Nanobody edits against a Nocardioides YgiT-type zinc finger protein

The binder covered a largely nonpolar surface of the YgiT-type zinc finger protein from Nocardioides, made of short strands, adjoining loops and the start of a helix.

Target sequence: MADVGEFPCVECGSSAVEVLRPHAVDRHGKLVVIRDVPMYECGSCGEVYLTPAVMKELDALVARLIAGGADEAIVHYQAA

Starting nanobody: EVQLVESGGGLVQAGGSLRLSCVASGIDLSLYLTAWYRQPPGNERDWVATIYRDRSNDADSVKGRFTVSRDNAKNTLYLQMNSLEPEDTATYYCWDGFNNIWGQGTLVTVSS

Modelled complex:
Amino acid sequence: MADVGEFPCVECGSSAVEVLRPHAVDRHGKLVVIRDVPMYECGSCGEVYLTPAVMKELDALVARLIAGGADEAIVHYQAA
Amino acid sequence: EVQLVESGGGLVQAGGSLRLSCVASGIDLSLYLTAWYRQPPGNERDWVATIYRDRSNDADSVKGRFTVSRDNAKNTLYLQMNSLEPEDTATYYCWDGFNNIWGQGTLVTVSS
Repeated sequence: MADVGEFPCVECGSSAVEVLRPHAVDRHGKLVVIRDVPMYECGSCGEVYLTPAVMKELDALVARLIAGGADEAIVHYQAA
Repeated sequence: EVQLVESGGGLVQAGGSLRLSCVASGIDLSLYLTAWYRQPPGNERDWVATIYRDRSNDADSVKGRFTVSRDNAKNTLYLQMNSLEPEDTATYYCWDGFNNIWGQGTLVTVSS
């Protein structure tokens, strides 16, 4: 039965569940690590899924940090 | 907002084929994880198949007989069902796994 926060993995058919994981971006020689990014992860094969909304927020956050002059940054994910 | 509307269900004889459709609005199906589930009469909802971007997988009970696919231009999810058996009788639902939104379902009855 499908529940909120999980779904069958497209790779192996096991459950992919909501997790918080770091997401690293290396753009033009600048490294940004964003912690506590909500994603789904298959517990069996490790396949990960990012929703379009989270991807949009990550892109915006990375762009702001680089525009602010960061060469390296570690920040926490914050939904707008 | 997000809506999923299934169609294509009906009565079909064992061994026959049927194609279900799920028309989506409010999301771009090409970017979302979506699935088909079915609920046999008096039973719980069972997973049938999942599609995400260009990848898909299906339950062992339907493997080789059912195919999930998507037409991005029509924002429509399909389930092609072949070699139908009476045990495939169920209400079939499409599901948006990221938003946890279900369609209303379409009934498939397979007679022997």

Numbering runs sequentially along each chain and follows no antibody scheme. All structures and effects on binding came from a model's predictions, and none was measured.

At the start, the binder's L33, W95 and F98 gathered around target F7, while its CDR2 loop surrounded target V10. Each step edited the best design so far, called the parent sequence.

Step 1 made Y32L and L33V in CDR1. Y32 had rested against target P52, and L33 against target F7 and Y49. Binding was evaluated for the pair, which was predicted to help. Both new residues kept those partners, while binder Y52 gained a hydrogen bond to the backbone of target L50 and binder F98 also reached L50. Smaller side chains may have let the binder settle closer. This became the parent sequence.

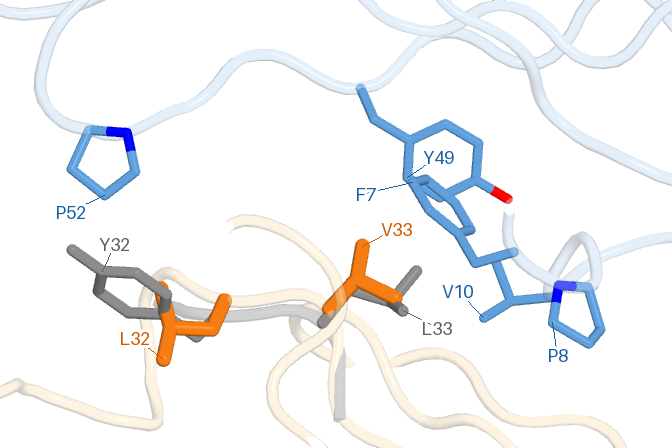
L33V and Y32L near target F7, Y49 and P52, with old side chains gray, new ones orange and target residues blue. Throughout, dashed lines are the polar contacts of just the one model drawn; the text follows the consensus of the predictions, so the two can differ.

Step 2 made T34I in CDR1 and Y52F in CDR2. T34 had no steady target contact, while Y52 lay against target V10 and Y49 and bonded to L50. When the pair was modeled, the complex was essentially unaffected, and the parent sequence stayed. I34 made no steady contact either. F52 kept the ring contacts but lost the hydrogen bond, a loss perhaps offset by a new one from binder T50 to the backbone of target P8.

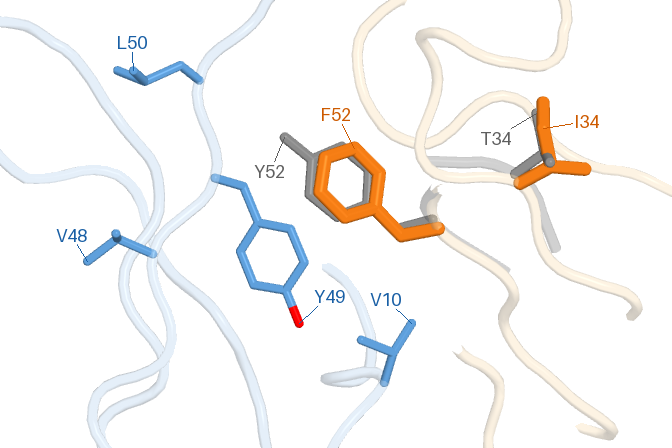
Y52F and T34I, with target V10, Y49 and L50.

Step 3 combined Y52M with F98W in CDR3. Y52 had met target V10, Y49 and L50, and F98 had touched target F7, Y40, Y49, L50, T51 and P52. The variant was predicted to be far less able to bind and was dropped. The model could not place it confidently. Tryptophan may have overfilled the hollow, or flexible methionine may have replaced a ring poorly.

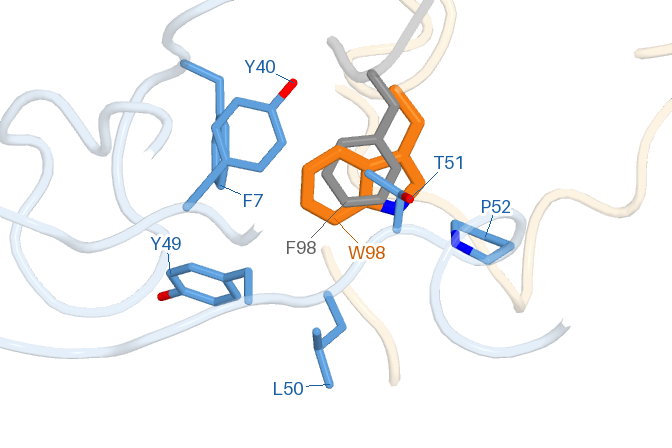
F98W among target F7, Y40, Y49 and P52.

Step 4 made L32M and R55N. L32 had touched target P52, while R55 in CDR2 lay over target V10 and formed salt bridges with E11 and E47. Given these edits, the binder seemed likely to bind no differently, so the parent sequence stood. M32 still met P52, and N55 kept V10 and hydrogen-bonded to E11. A neutral polar partner apparently sufficed for this acidic patch.

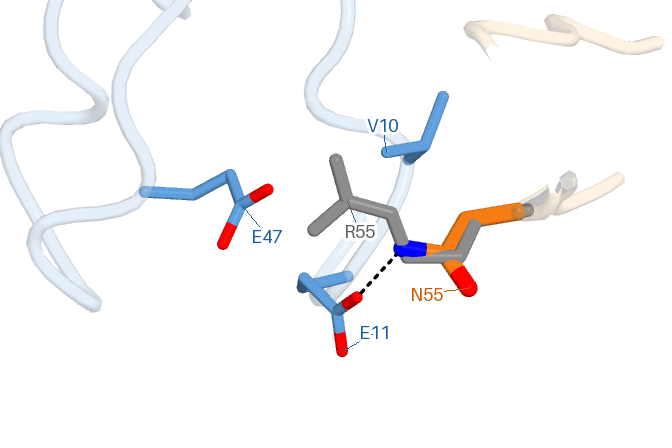
R55N beside target V10, E11 and E47.

Step 5 made L31F, R55K and N57V. L31 had leaned on target P52, R55 had paired with target E11 and E47, and N57 had touched target V10. Predicted recognition of the target was poorer, and the edits were discarded. F31 only grazed P52, and binder Y52 lost its bond to L50. K55 kept both salt bridges and V57 reached V10 and G13, so added contact did not ensure a better fit. No single edit could be blamed.

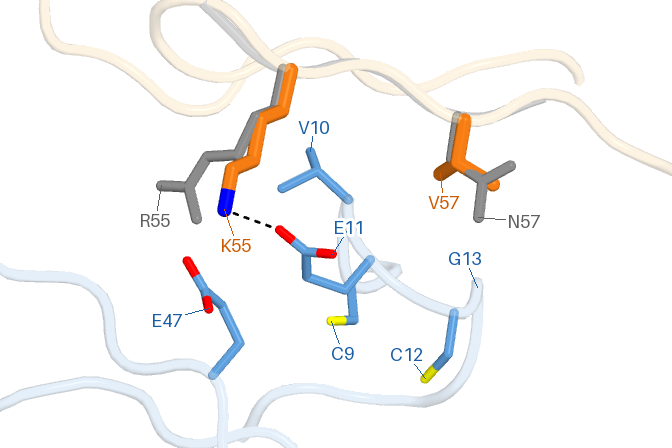
R55K and N57V near target V10, E11, G13 and E47.

Step 6 made R53E and N57G in CDR2. R53 had brushed target M55, and N57 had sat against target V10. Relative to the parent sequence, the variant probably bound worse in the model and was set aside. E53 had no steady partner, and G57 hardly reached V10. Losing side-chain cover over V10 was a plausible cause, though the charge reversal could have contributed.

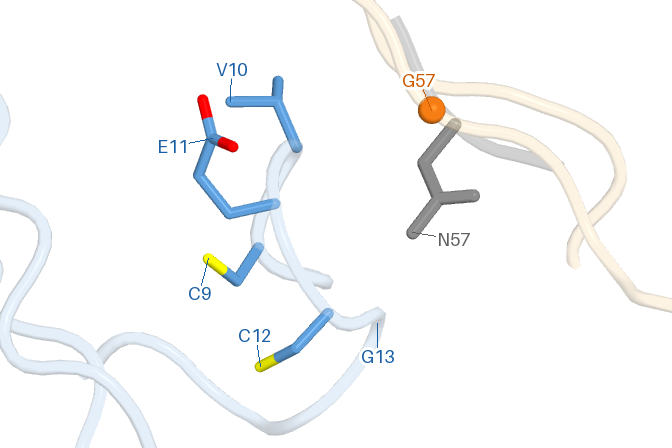
N57G beside target V10 and the neighboring C9 to G13 stretch.

Step 7 made V33L and S56T. V33 had fitted against target F7 and Y49, and S56 had skimmed target V10. Evaluation of the pair predicted a large loss of binding, and it was rejected. Both positions kept their partners and binder R55 added contact with E11, but the two contacts with target L50 gained in step 1 disappeared. This suggested that leucine's extra length held the binder away, although S56T was not tested separately.

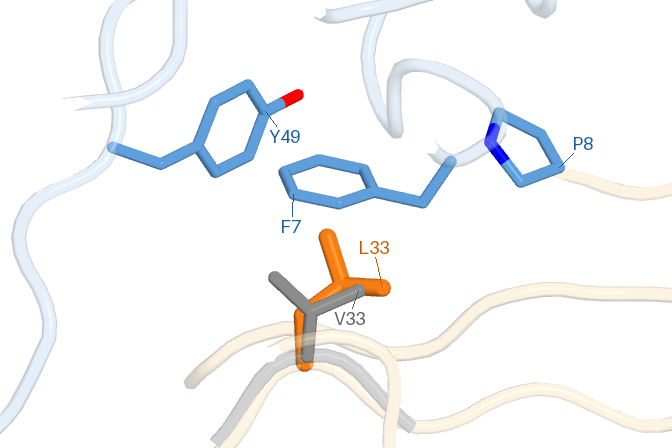
V33L against target F7, P8 and Y49.

Step 8 paired Y52F with R55H. Y52 had supplied the hydrogen bond to target L50, and R55 the salt bridges to target E11 and E47. When this variant was modeled, the complex was about as stable, and the parent sequence remained. F52 still met V10 and Y49, and H55 met only V10. Those polar links thus looked dispensable while the nonpolar contacts held.

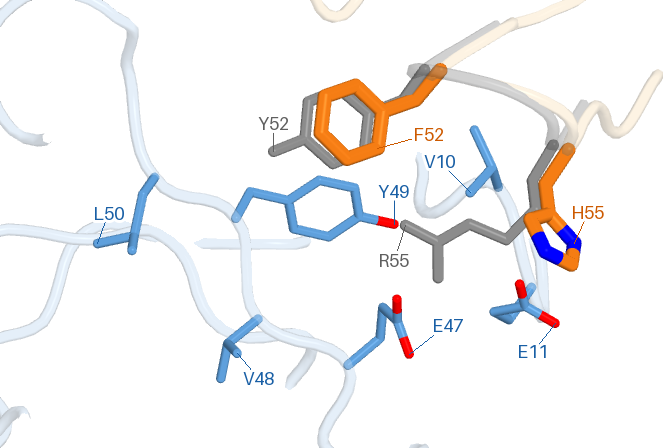
Y52F and R55H near target V10, E11, E47, Y49 and L50.

Step 9 made I51G in CDR2 and G97Y in CDR3. I51 had lightly touched target V10, and G97 had just reached target F7 and Y40. The edits were predicted to leave the binder much less able to bind and were not kept. No reliable pose emerged. Tyrosine may have been too bulky beside F7, or glycine may have loosened the base of CDR2.

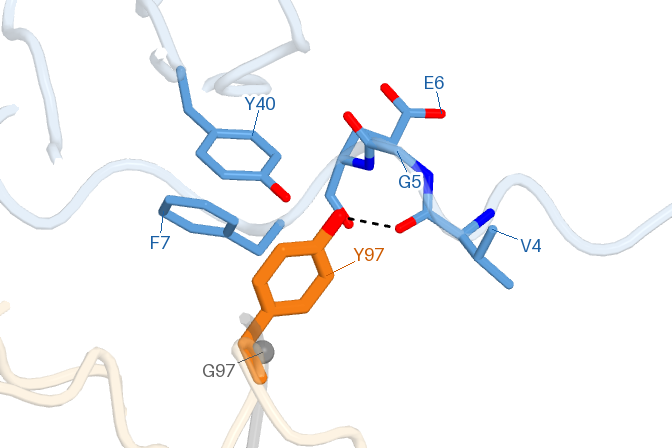
G97Y beside target F7 and Y40.

Step 10 made Y52W, S56Y and F98H. Y52 had met target V10, Y49 and L50, S56 had grazed V10, and F98 had filled the hollow between target F7 and P52. With these edits, the binder was expected to bind far worse, and they were dropped. Its placement was uncertain. Polar histidine may have suited the hollow poorly, or the two enlarged side chains may have crowded V10.

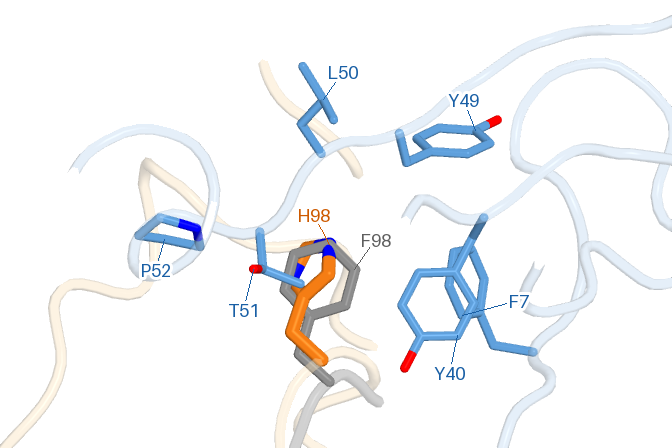
F98H among target F7, Y40, Y49 and P52.

Step 11 made L32Y, T34I and Y52F. L32 had touched target P52, T34 had no steady partner, and Y52 had met target V10, Y49 and L50. Predicted recognition was better, and this became the parent sequence. As in step 2, F52 lost the L50 bond and binder T50 bonded to the P8 backbone. Only L32Y distinguished the two variants, so it earned the credit in this background, perhaps because an aromatic ring stacks well on proline. By inference, the gain in step 1 had come from L33V.

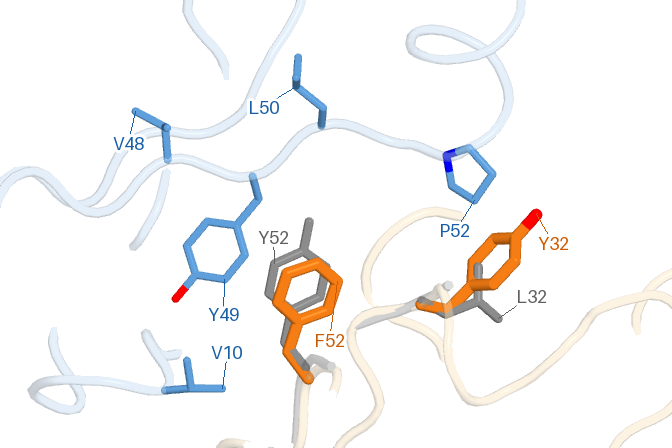
Y52F and L32Y near target V10, Y49, L50 and P52.

Step 12 made L31M and N100S. In the current parent sequence, L31 had only skimmed target P52, and N100 in CDR3 had skimmed target V4. By prediction, the variant probably bound about the same, and it was not adopted. M31 brushed P52 and M55, and S100 brushed V4. Such light contacts at the rim seemed to tolerate modest changes.

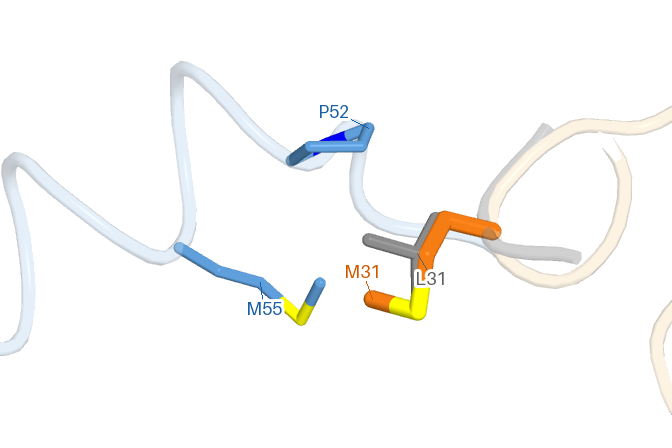
L31M near target P52 and M55.

Step 13 made I51Y and G97A. I51 had marginal contact with target V10, as had G97 with target F7 and Y40. Binding was evaluated for the pair and was predicted to improve, making this the parent sequence. Y51 remained marginal, but A97 pressed against F7 and binder T50 added side-chain contact with P8. A methyl group may have filled a gap too small for the tyrosine of step 9, though this step did not separate the edits.

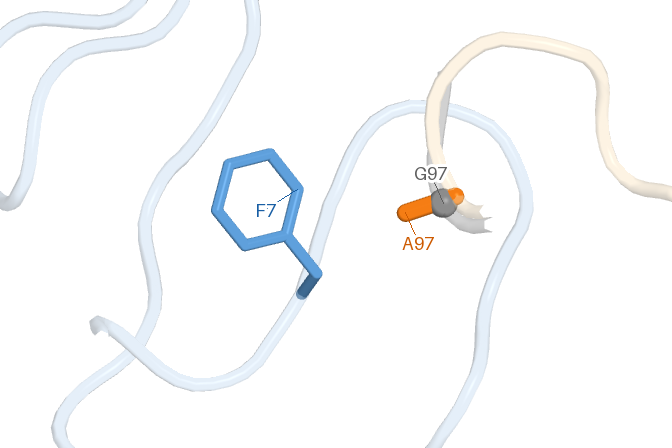
G97A next to target F7.

Step 14 made L31V, T50S and R55K. L31 had rested on target P52, T50 had bonded to target P8 and touched V10, and R55 had engaged target V10, E11 and E47. The modeled complex was destabilized, and the parent sequence stayed. V31 kept P52, but S50 lost the hydrogen bond and most of its contact, and K55 retained only E11. A new bond from binder Y37 to the backbone of target A2 did not compensate. Threonine's methyl may have mattered, as may the cover position 55 gave V10.

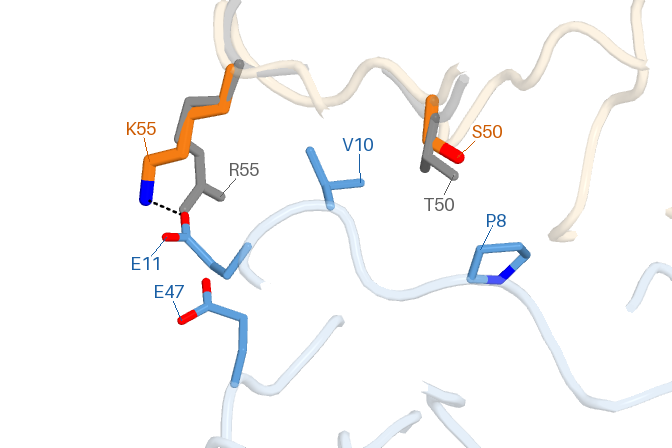
R55K and T50S near target P8, V10, E11 and E47.

Step 15 made V33S and N100F. V33 had nestled against target F7 and Y49, and N100 had just reached target V4. The variant was predicted to be far less able to bind and was discarded. The model found no convincing arrangement for it. Serine may have been too small and polar for the two target rings, or phenylalanine too large near V4.

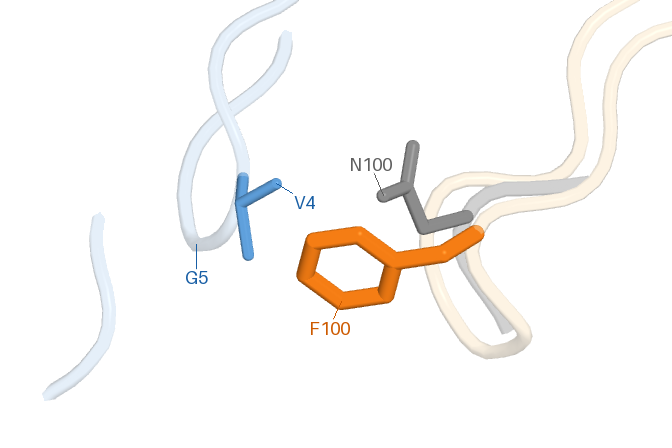
N100F near target V4 and G5, with the variant laid onto the earlier design's pose.

Step 16 made Y51I and R53E. Y51 had grazed target V10, and R53 had no steady contact. With these edits, the binder was expected to bind no differently, and the parent sequence was retained. I51 grazed V10, E53 had no steady partner, and binder T50 lost side-chain contact with P8. This tolerance pointed to G97A as the useful edit in step 13 and N57G as the costly one in step 6, though neither was isolated.

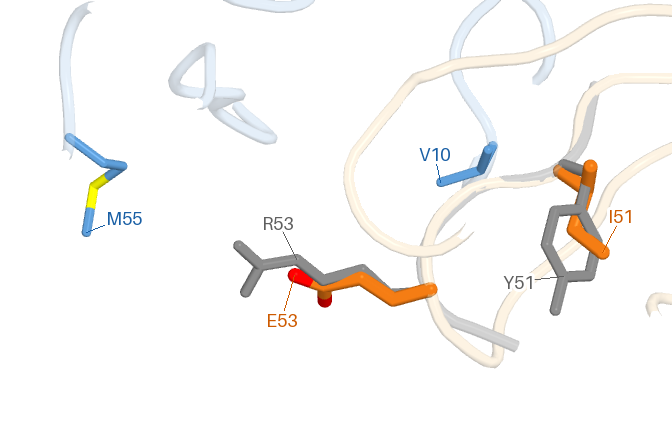
Y51I and R53E, with target V10 and M55.

The best design was that of step 13, carrying L33V, T34I, I51Y, Y52F and G97A, with Y32 restored. It had a confidently modeled interface and was predicted to bind far better than the start.

Final nanobody: EVQLVESGGGLVQAGGSLRLSCVASGIDLSLYVIAWYRQPPGNERDWVATYFRDRSNDADSVKGRFTVSRDNAKNTLYLQMNSLEPEDTATYYCWDAFNNIWGQGTLVTVSS

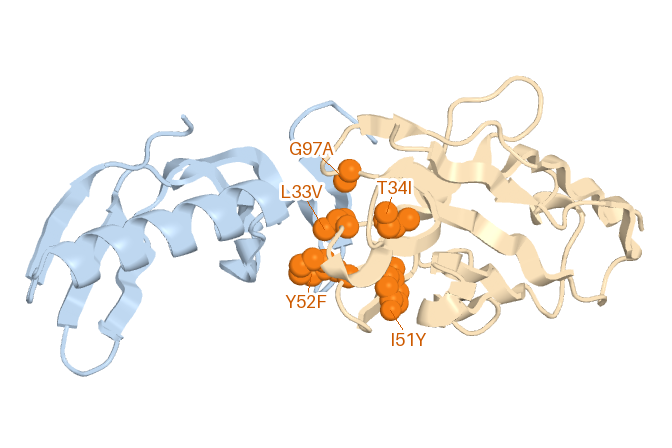
The final complex, with the target pale blue, the binder pale orange and side chains that differ from the start as orange spheres.

The predictions favored closely sized nonpolar side chains around target F7, Y40 and Y49: valine at binder position 33, alanine at 97 and phenylalanine at 98, alongside the unedited W95. Target P52 was best served by tyrosine at 32. Around target P8 and V10, they favored threonine at 50, phenylalanine or tyrosine at 52, and the original asparagine at 57. Salt bridges from 55 appeared optional, since asparagine and histidine were tolerated, although both variants with lysine fared worse. With the caveat that edits came in groups, the predictions argued against leucine or serine at 33, serine at 50, glycine at 57, a bulky ring at 97 and replacing F98.